The target was the YlzJ-like protein, with the sequence: MISEEQLDLYRVESTLLRVIRDVSPANDVRGIVVAWDDESVLIRKKNRRVVKLSRGYVYQPHGDERPPEYMLPQEPIEPDTVSDDDE

The starting binder was an antibody Fv, numbered sequentially along its heavy (H:) and light (L:) chains: VH: QVQLVQSGAEVKKPGSSVKVSCKASGGTFTRSTFHWVRQAPGQGLEWIGRIDAYNGETNYNQKFKGRATITADKSTSTAYMELSSLRSEDTAVYYCARIPNYRPIGVPYWGQGTLVTVSS VL: QIQLTQSPSSLSASVGDRVTITCSASSSIYDVYWYQQKPGKAPKAWIYYTQFLASGVPSRFSGSGSGTDYTLTISSLQPEDFATYYCQQRDSDPYTFGGGTKVEIK

In silico complex, binder last:
Amino acid sequence: MISEEQLDLYRVESTLLRVIRDVSPANDVRGIVVAWDDESVLIRKKNRRVVKLSRGYVYQPHGDERPPEYMLPQEPIEPDTVSDDDE
Amino acid sequence: QVQLVQSGAEVKKPGSSVKVSCKASGGTFTRSTFHWVRQAPGQGLEWIGRIDAYNGETNYNQKFKGRATITADKSTSTAYMELSSLRSEDTAVYYCARIPNYRPIGVPYWGQGTLVTVSS
Amino acid sequence: QIQLTQSPSSLSASVGDRVTITCSASSSIYDVYWYQQKPGKAPKAWIYYTQFLASGVPSRFSGSGSGTDYTLTISSLQPEDFATYYCQQRDSDPYTFGGGTKVEIK
Repeated sequence: MISEEQLDLYRVESTLLRVIRDVSPANDVRGIVVAWDDESVLIRKKNRRVVKLSRGYVYQPHGDERPPEYMLPQEPIEPDTVSDDDE
Repeated sequence: QVQLVQSGAEVKKPGSSVKVSCKASGGTFTRSTFHWVRQAPGQGLEWIGRIDAYNGETNYNQKFKGRATITADKSTSTAYMELSSLRSEDTAVYYCARIPNYRPIGVPYWGQGTLVTVSS
Repeated sequence: QIQLTQSPSSLSASVGDRVTITCSASSSIYDVYWYQQKPGKAPKAWIYYTQFLASGVPSRFSGSGSGTDYTLTISSLQPEDFATYYCQQRDSDPYTFGGGTKVEIK
């Protein structure tokens, strides 16, 4: 779980974050920390909307490399179907 | 549970000062901003100012023109508001409110209020 | 200083009615915060960041809006909702409140 100190640093610096919820990049949330409590973080998105997210998600600067454990498997999308994020 | 307990009612003469206390329990005192808001009888709410309990930074409504002083004591978990040069128009219930974190999520916590009566 | 104008200043409605309270800002703001106050009591936080209900607030309450125009709605008024409701802005100092809307039950 992201620490209070790190959340406050992101808030003060208005750091644009990538919030990773699962292995699918389509489910990422991007924005700036505006508030939090023990369980939740409020993120203001570019469109000014505020969303309430689990504090247990991964919060990182948008420019950072996505952690390997949250990357989609390269293979085996062989019928040209499907990653989870289209179709 | 977070609780804010304010000092008792006061009766003051014009030109004097009053200092209202707001003792916090529960939660982390230094991860909050303490606000002071007043309500004259039958009137709405008026923001006086705030103090960041972490770094001691204060911000005031300019209407009070340096008459208000807001402080915090980390060792007793108590915020204070002093209002000087009192006038009859300063008669009001004075509330403290605690907002966890700078951009709060959830409930600002309010004290029970302190009636300050200014009369000659 | 950003002024907030609440409308109406008071209203009287029956149990079960849908009630809408408006809060208009003198310039664009990101969010409003709503408070409920009953006579002789301190205000209670009711809605934060325009739309999120404070803990323990019944789901018949909702908030919405953007820019200068914001609303608090009670979908089905209950006797315990008799109170005065205030909006607040925190976009700029000084923080300011609307004048309040007193909700009375017929």

All structures and binding outcomes described here were predicted by computer rather than measured.

The first variant changed the binder by H:Arg103→Leu, in CDR-H3, where the arginine had only grazed the target's Trp36. What followed was a predicted loss of binding against the reference, meaning the best design so far. The variant could not be placed reliably on the target, so its contacts offered no explanation. The starting design remained the reference.

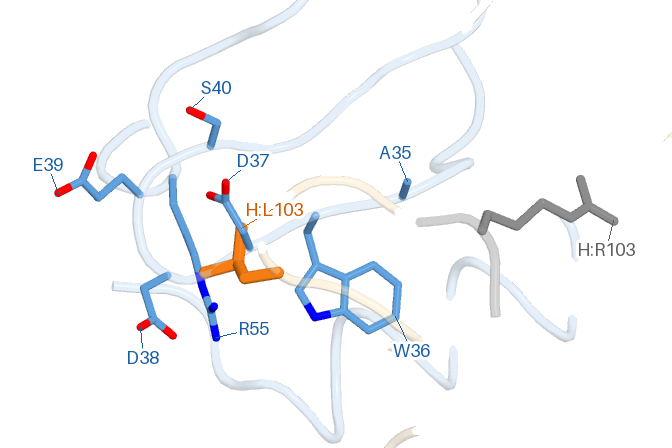
H:Arg103→Leu is laid onto the earlier pose, with the old side chain gray, the new one orange and target residues, including Trp36, Asp37 and Asp38, blue. Dashes in these pictures mark polar contacts in a single prediction; the text counts only contacts that most of the models share.

The next variant paired H:Arg103→Tyr with L:Ser28→Arg in CDR-L1, replacing residues that lightly touched target Trp36 and Arg48, respectively. Predicted binding deteriorated versus the reference. Again no trustworthy pose emerged, and the loss could not be assigned to either replacement. Both were dropped.

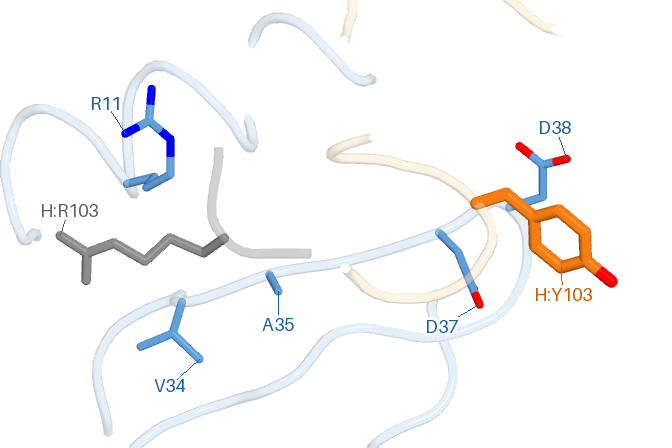
H:Arg103→Tyr is superimposed on the earlier pose near target Arg11, Val34, Ala35, Asp37 and Asp38.

H:Asn101→Val replaced a CDR-H3 asparagine that brushed target Trp36. In the prediction, this variant looked like neither a better nor a worse binder than the reference. Valine made no lasting contact with the target, suggesting that the position contributed little. Asparagine stayed.

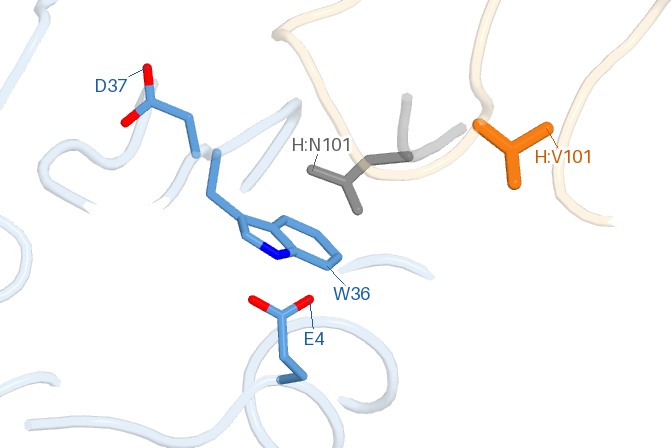
H:Asn101→Val is shown with target Glu4, Trp36 and Asp37.

In CDR-L2, L:Tyr49→Leu replaced a ring that lay against target Val34, Ala35 and Leu42. The variant's affinity was estimated to be lower than that of the reference, and tyrosine was retained. No dependable pose was obtained, but a broad aromatic ring may cover these nonpolar strand residues better than a shorter, branched leucine can.

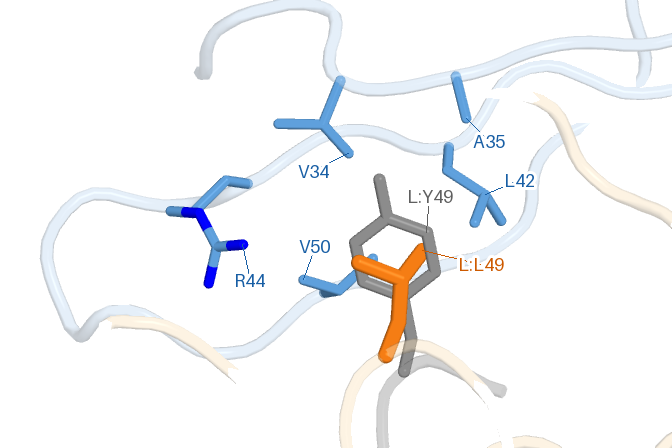
L:Tyr49→Leu is shown with target Val34, Ala35, Leu42, Arg44 and Val50.

The binder was next changed by H:Pro104→Arg, at a CDR-H3 proline in marginal contact with target Ala35. The predicted result was enhanced binding, and this variant became the reference. Arginine packed against target Trp36. Its long side chain and flat guanidinium group suit an indole ring, and removing proline may also have let the loop backbone settle more favorably.

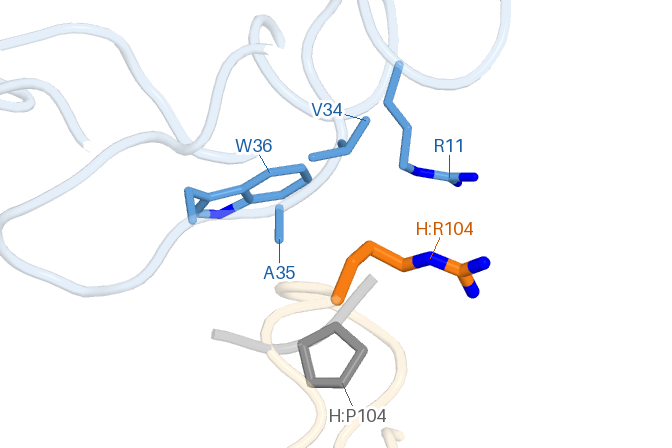
H:Pro104→Arg appears beside target Arg11, Val34, Ala35 and Trp36.

H:Arg103→Gly and L:Tyr30→Asp came together. In the reference, H:Arg103 now formed a salt bridge with target Glu4, packed on target Trp36 and shared a backbone hydrogen bond with it, while L:Tyr30 rested against target Arg44 and Arg48. Computed binding improved over the reference, and both replacements were carried forward.

Glycine kept the backbone bond, which needs no side chain. The aspartate still lay against target Arg44 and added a salt bridge to Arg48, a natural match for this basic patch. Either relief of crowding or better charge pairing could have helped, and this variant did not separate them.

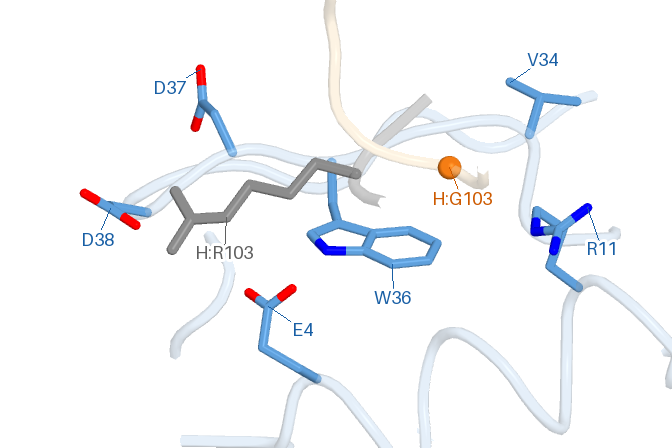
H:Arg103→Gly is shown among target Glu4, Arg11, Val34, Trp36, Asp37 and Asp38.

H:Arg104→Phe replaced an arginine that by now packed against target Glu4, Trp36 and Asp37, formed salt bridges with Glu4 and Asp38, and sat near the like charge of Arg55. The modelled variant looked about as good a binder as the reference, which kept its arginine. Phenylalanine lost the salt bridges but still packed on target Glu4 and Trp36. Packing may therefore have mattered more than charge, or removing the repulsion from target Arg55 may have offset the loss.

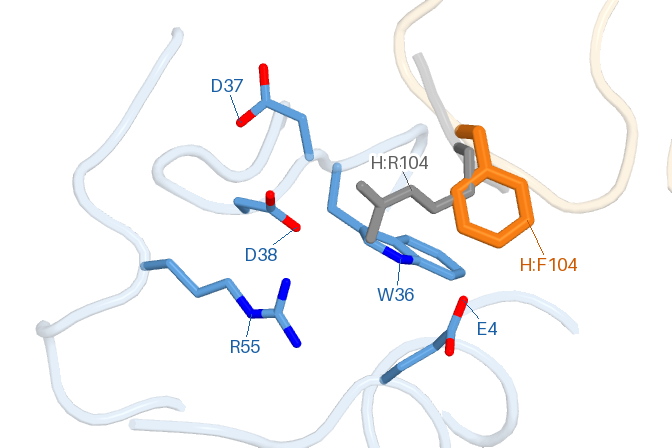
H:Arg104→Phe is shown with target Glu4, Trp36, Asp37, Asp38 and Arg55.

H:Gly103→Pro altered a residue whose only contact was its backbone bond to target Trp36. Affinity was estimated to fall below that of the reference, so glycine stayed. Proline preserved the bond and packed against target Arg11, Val34, Ala35 and Trp36, but neighboring H:Arg104 lost its packing on Trp36 and Asp37. The rigid ring probably shifted the loop, gaining contacts at the expense of more useful ones.

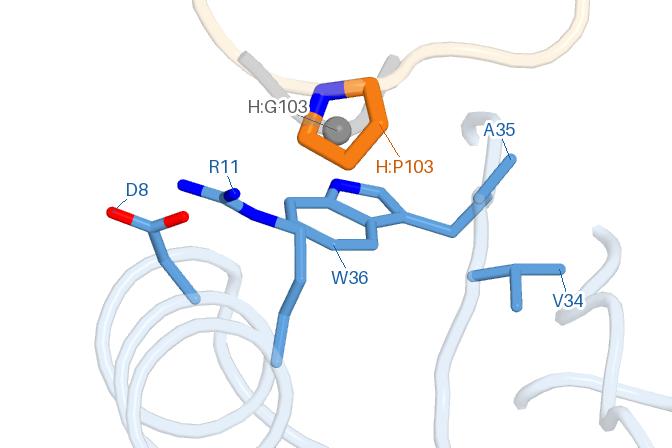
H:Gly103→Pro appears with target Asp8, Arg11, Val34, Ala35 and Trp36.

The same glycine, bonded through its backbone to target Trp36, was then changed by H:Gly103→Leu. What followed in the prediction was impaired binding, and leucine was rejected. It only skimmed Trp36, without the backbone bond. H:Arg104 also lost its packing on target Asp37, although H:Ile105 gained contact with target Ser40. The added bulk seemed to disturb how the loop met the target's strand.

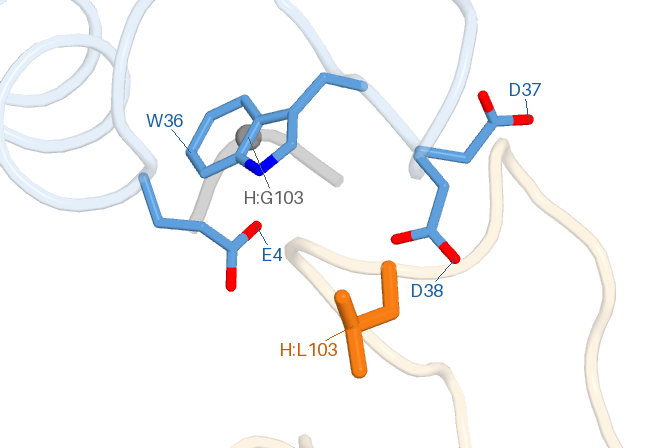
H:Gly103→Leu is shown near target Glu4, Trp36, Asp37 and Asp38, with the old binder laid onto the new pose.

L:Phe52→Val replaced a CDR-L2 ring that rested on target Leu42, Val50 and Lys52. Modelled binding deteriorated versus the reference, and phenylalanine was kept. Valine reached only Lys52, and a new hydrogen bond from L:Gln51 to the backbone of target Val50 did not make up the difference. The smaller side chain apparently could not span the hydrophobic surface.

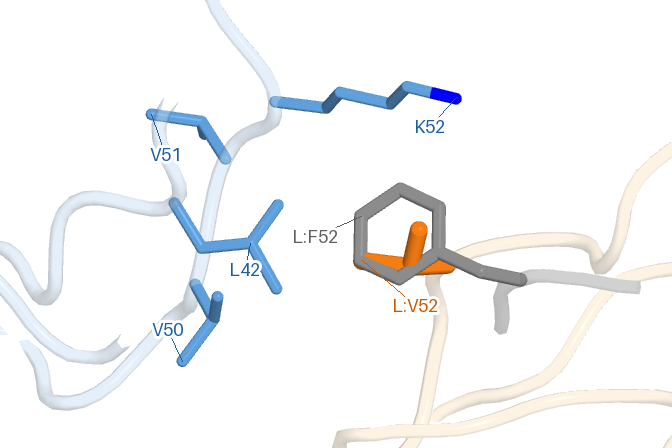
L:Phe52→Val is shown with target Leu42, Val50, Val51 and Lys52.

Back in CDR-H3, H:Tyr102→Asp replaced a tyrosine in glancing contact with target Asp8, Arg11 and Trp36. The variant looked like a better binder in the prediction and became the reference. Aspartate touched the same residues just as lightly, so the contacts did not explain the gain. Attraction to target Arg11 was one possibility, although the acidic Asp8 also lay nearby.

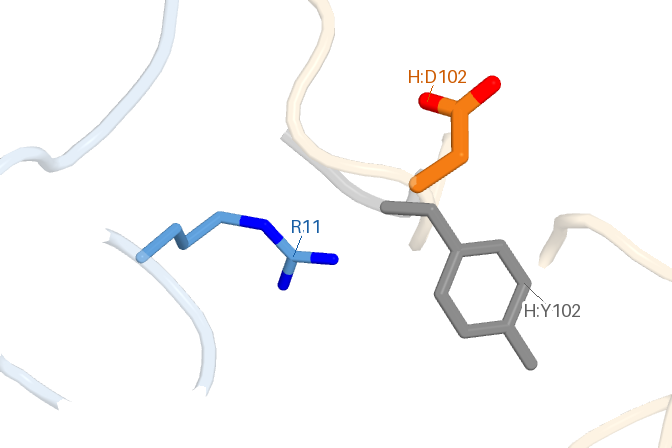
H:Tyr102→Asp appears beside target Arg11.

H:Gly103→Arg put the starting residue back in place of the glycine that shared a backbone bond with target Trp36. The variant's affinity was estimated to be far lower than that of the reference, and glycine remained. Arginine kept the bond, packed on target Asp8, Arg11 and Trp36, and formed a salt bridge with Asp8, but it also brought its positive charge close to Arg11. Repulsion and crowding plausibly outweighed the added contacts. This single replacement showed that glycine was favored in its own right, at least in this background.

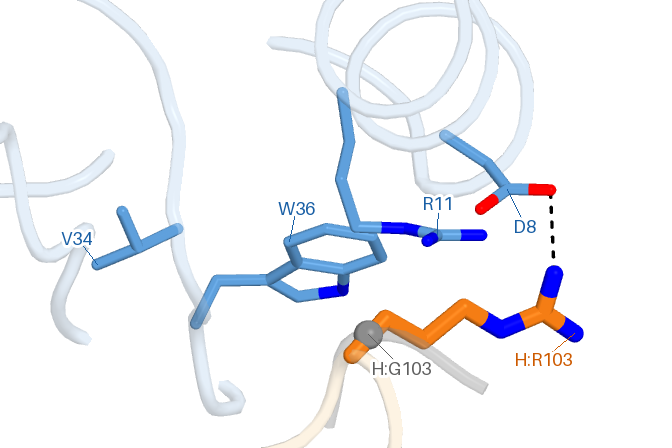
H:Gly103→Arg is shown with target Asp8, Arg11, Val34 and Trp36.

The binder was then changed by both H:Arg104→Pro and H:Ile105→Leu. The arginine had packed on target Glu4, Trp36 and Asp37, with salt bridges to Glu4 and Asp38. The isoleucine had lain against target Ala35, Trp36, Asp37 and Leu42, with its own backbone hydrogen bond to Trp36. A large impairment of predicted binding followed, and neither replacement was kept.

Proline made only faint contact with target Trp36 and Asp37, while leucine kept most of the packing but lost Ala35 and the backbone bond. The loop's hold on the strand had probably loosened. The earlier comparison of proline with arginine suggested that proline contributed, but leucine's share was unknown.

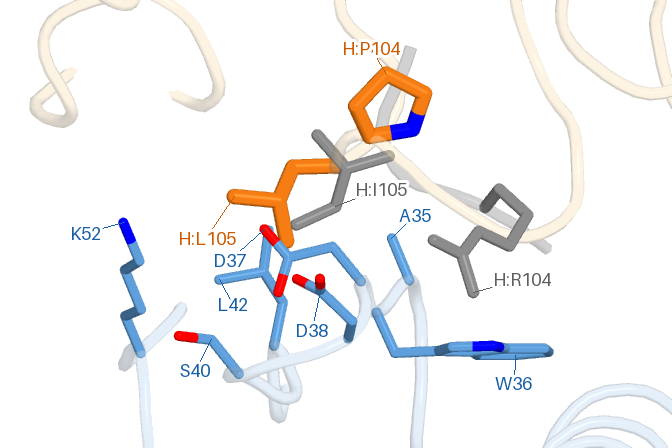
H:Arg104→Pro and H:Ile105→Leu are shown with target residues including Ala35, Trp36, Asp37, Asp38 and Leu42.

H:Asp102→Lys was combined with L:Ile29→Val. The aspartate had grazed target Asp8, Arg11 and Trp36, whereas the isoleucine had no persistent target contact. Computed binding worsened versus the reference, and both were discarded. Lysine brushed only target Arg11, and valine made no stable contact. Elsewhere, H:Arg104 lost its packing on target Glu4, while L:Tyr49 gained packing on target Ala35. A positive charge near Arg11 may have been unfavorable, though an indirect effect of the valine could not be excluded.

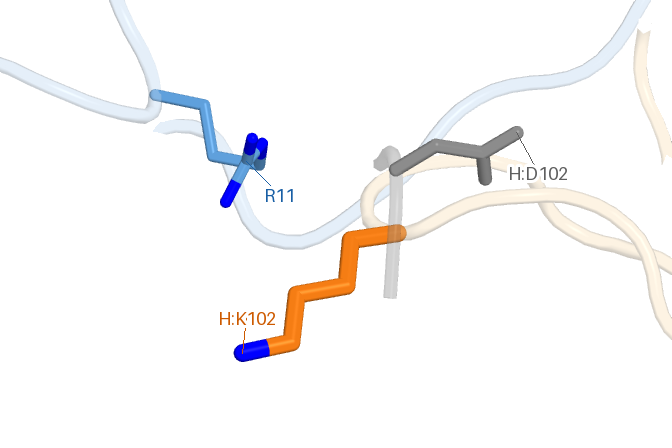
H:Asp102→Lys appears beside target Arg11.

H:Arg104→His again replaced the arginine that packed on target Glu4, Trp36 and Asp37 and paired with the charges of Glu4 and Asp38. As modelled, the variant looked neither stronger nor weaker than the reference, so arginine stayed. Histidine hydrogen-bonded to target Glu4 and packed on Trp36. Arginine, phenylalanine and histidine all covered this tryptophan, whereas proline did not, which pointed to that packing as the position's main job.

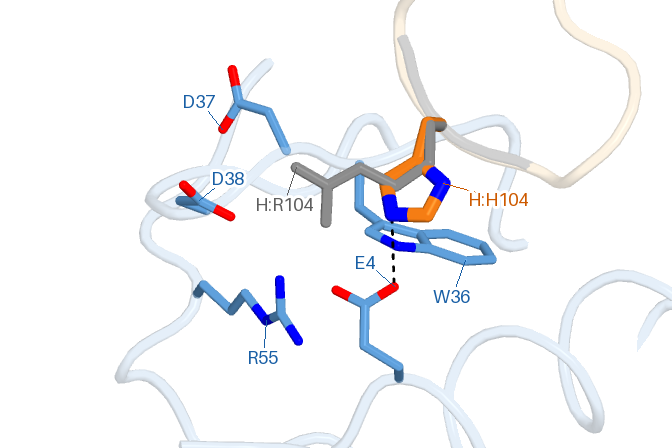
H:Arg104→His is shown with target Glu4, Trp36, Asp37, Asp38 and Arg55.

In CDR-H2, H:Tyr54→Glu replaced a tyrosine with no consistent target contact. Affinity was estimated to be close to that of the reference, and the replacement was not adopted. Glutamate did not engage the target either, and H:Arg104 lost its packing on target Glu4 at no evident cost. The position probably lay too far from the interface to matter much.

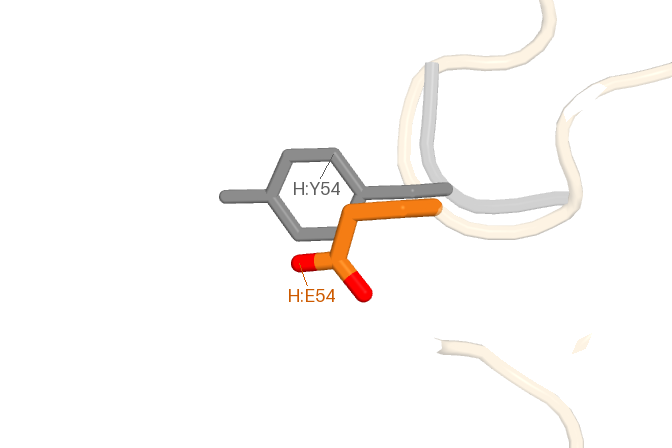
H:Tyr54→Glu is shown with no target residue near enough to be drawn.

The binder was changed by H:Gly106→Pro, at a CDR-H3 glycine that made no sustained contact with the target. Enhanced binding was predicted, and this variant became the reference. Proline itself only brushed target Ala35. Around it, L:Tyr48 gained packing on target Leu42, while H:Arg104 stopped packing on target Glu4 and H:Ile105 on target Ala35. The benefit was likely indirect, since proline restricts the backbone and may have held the loop in a suitable shape.

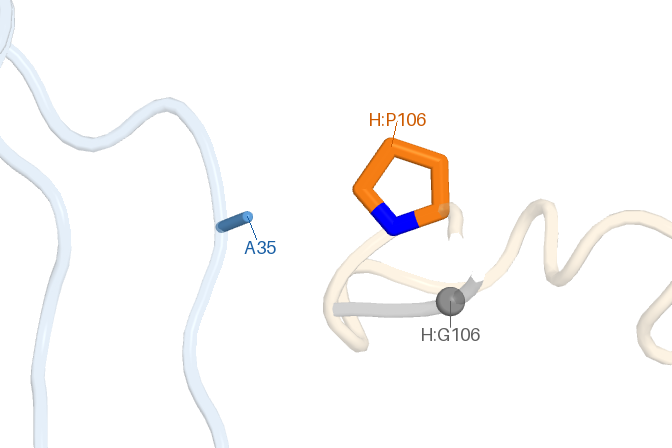
H:Gly106→Pro appears beside target Ala35.

L:Tyr48→Pro replaced a framework tyrosine that packed on target Leu42 and hydrogen-bonded to target Lys52. Predicted binding deteriorated versus the reference, and tyrosine was retained. Proline maintained neither contact. Losing the ring and its hydroxyl group was the simplest explanation, although proline may also have distorted the backbone leading into CDR-L2.

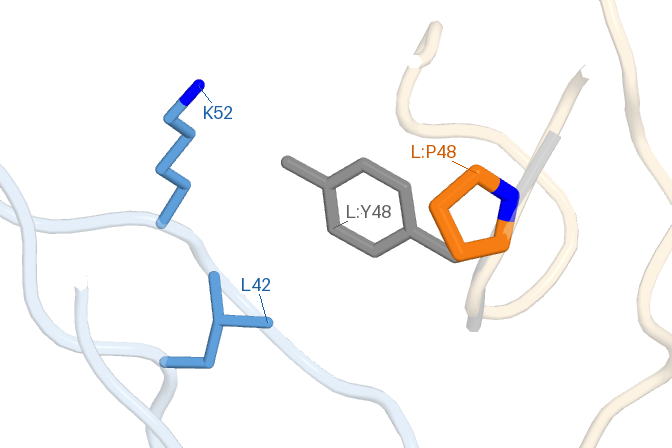
L:Tyr48→Pro is shown with target Leu42 and Lys52.

The best design of the series carried H:Tyr102→Asp, H:Arg103→Gly, H:Pro104→Arg, H:Gly106→Pro and L:Tyr30→Asp. It was predicted to bind far better than the start, with a confidently modelled interface, and its sequence was: VH: QVQLVQSGAEVKKPGSSVKVSCKASGGTFTRSTFHWVRQAPGQGLEWIGRIDAYNGETNYNQKFKGRATITADKSTSTAYMELSSLRSEDTAVYYCARIPNDGRIPVPYWGQGTLVTVSS VL: QIQLTQSPSSLSASVGDRVTITCSASSSIDDVYWYQQKPGKAPKAWIYYTQFLASGVPSRFSGSGSGTDYTLTISSLQPEDFATYYCQQRDSDPYTFGGGTKVEIK

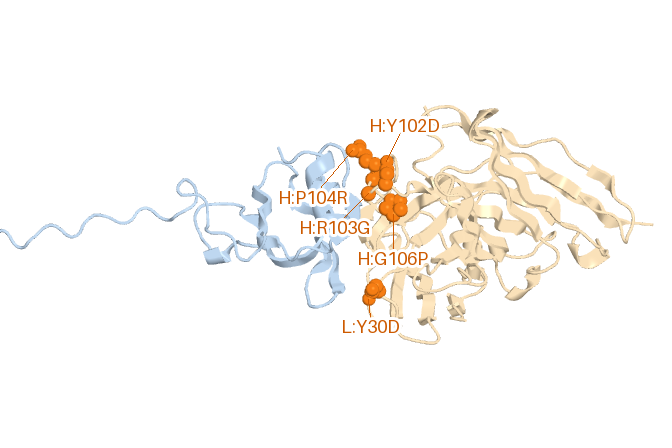
The whole final complex is shown with the target pale blue, the binder pale orange and the side chains that differ from the start as orange spheres.

Taken together, the predictions favored a CDR-H3 that met target Trp36 backbone to backbone, through H:Gly103 and H:Ile105. Glycine did best at H:103, ahead of proline, leucine and especially arginine, even when a larger residue made more contacts. H:104 called for a side chain able to lie on Trp36. Arginine added salt bridges to target Glu4 and Asp38, but phenylalanine and histidine served about as well. Isoleucine at H:105 supplied nonpolar packing on target Trp36 and Leu42. On either side, aspartate at H:102 and proline at H:106 were favored despite making little direct contact.

On the light chain, the predictions favored aromatic rings at L:Tyr48, L:Tyr49 and L:Phe52, which together covered target Val34, Leu42 and Val50 through Lys52. The acidic L:Asp30 and L:Asp31 paired with target Arg48 and Arg44, respectively, although neither was tested alone. The changes to avoid for predicted binding were bulk at H:103, proline at H:104, loss of any of those light-chain rings and, less certainly, a positive charge at H:102.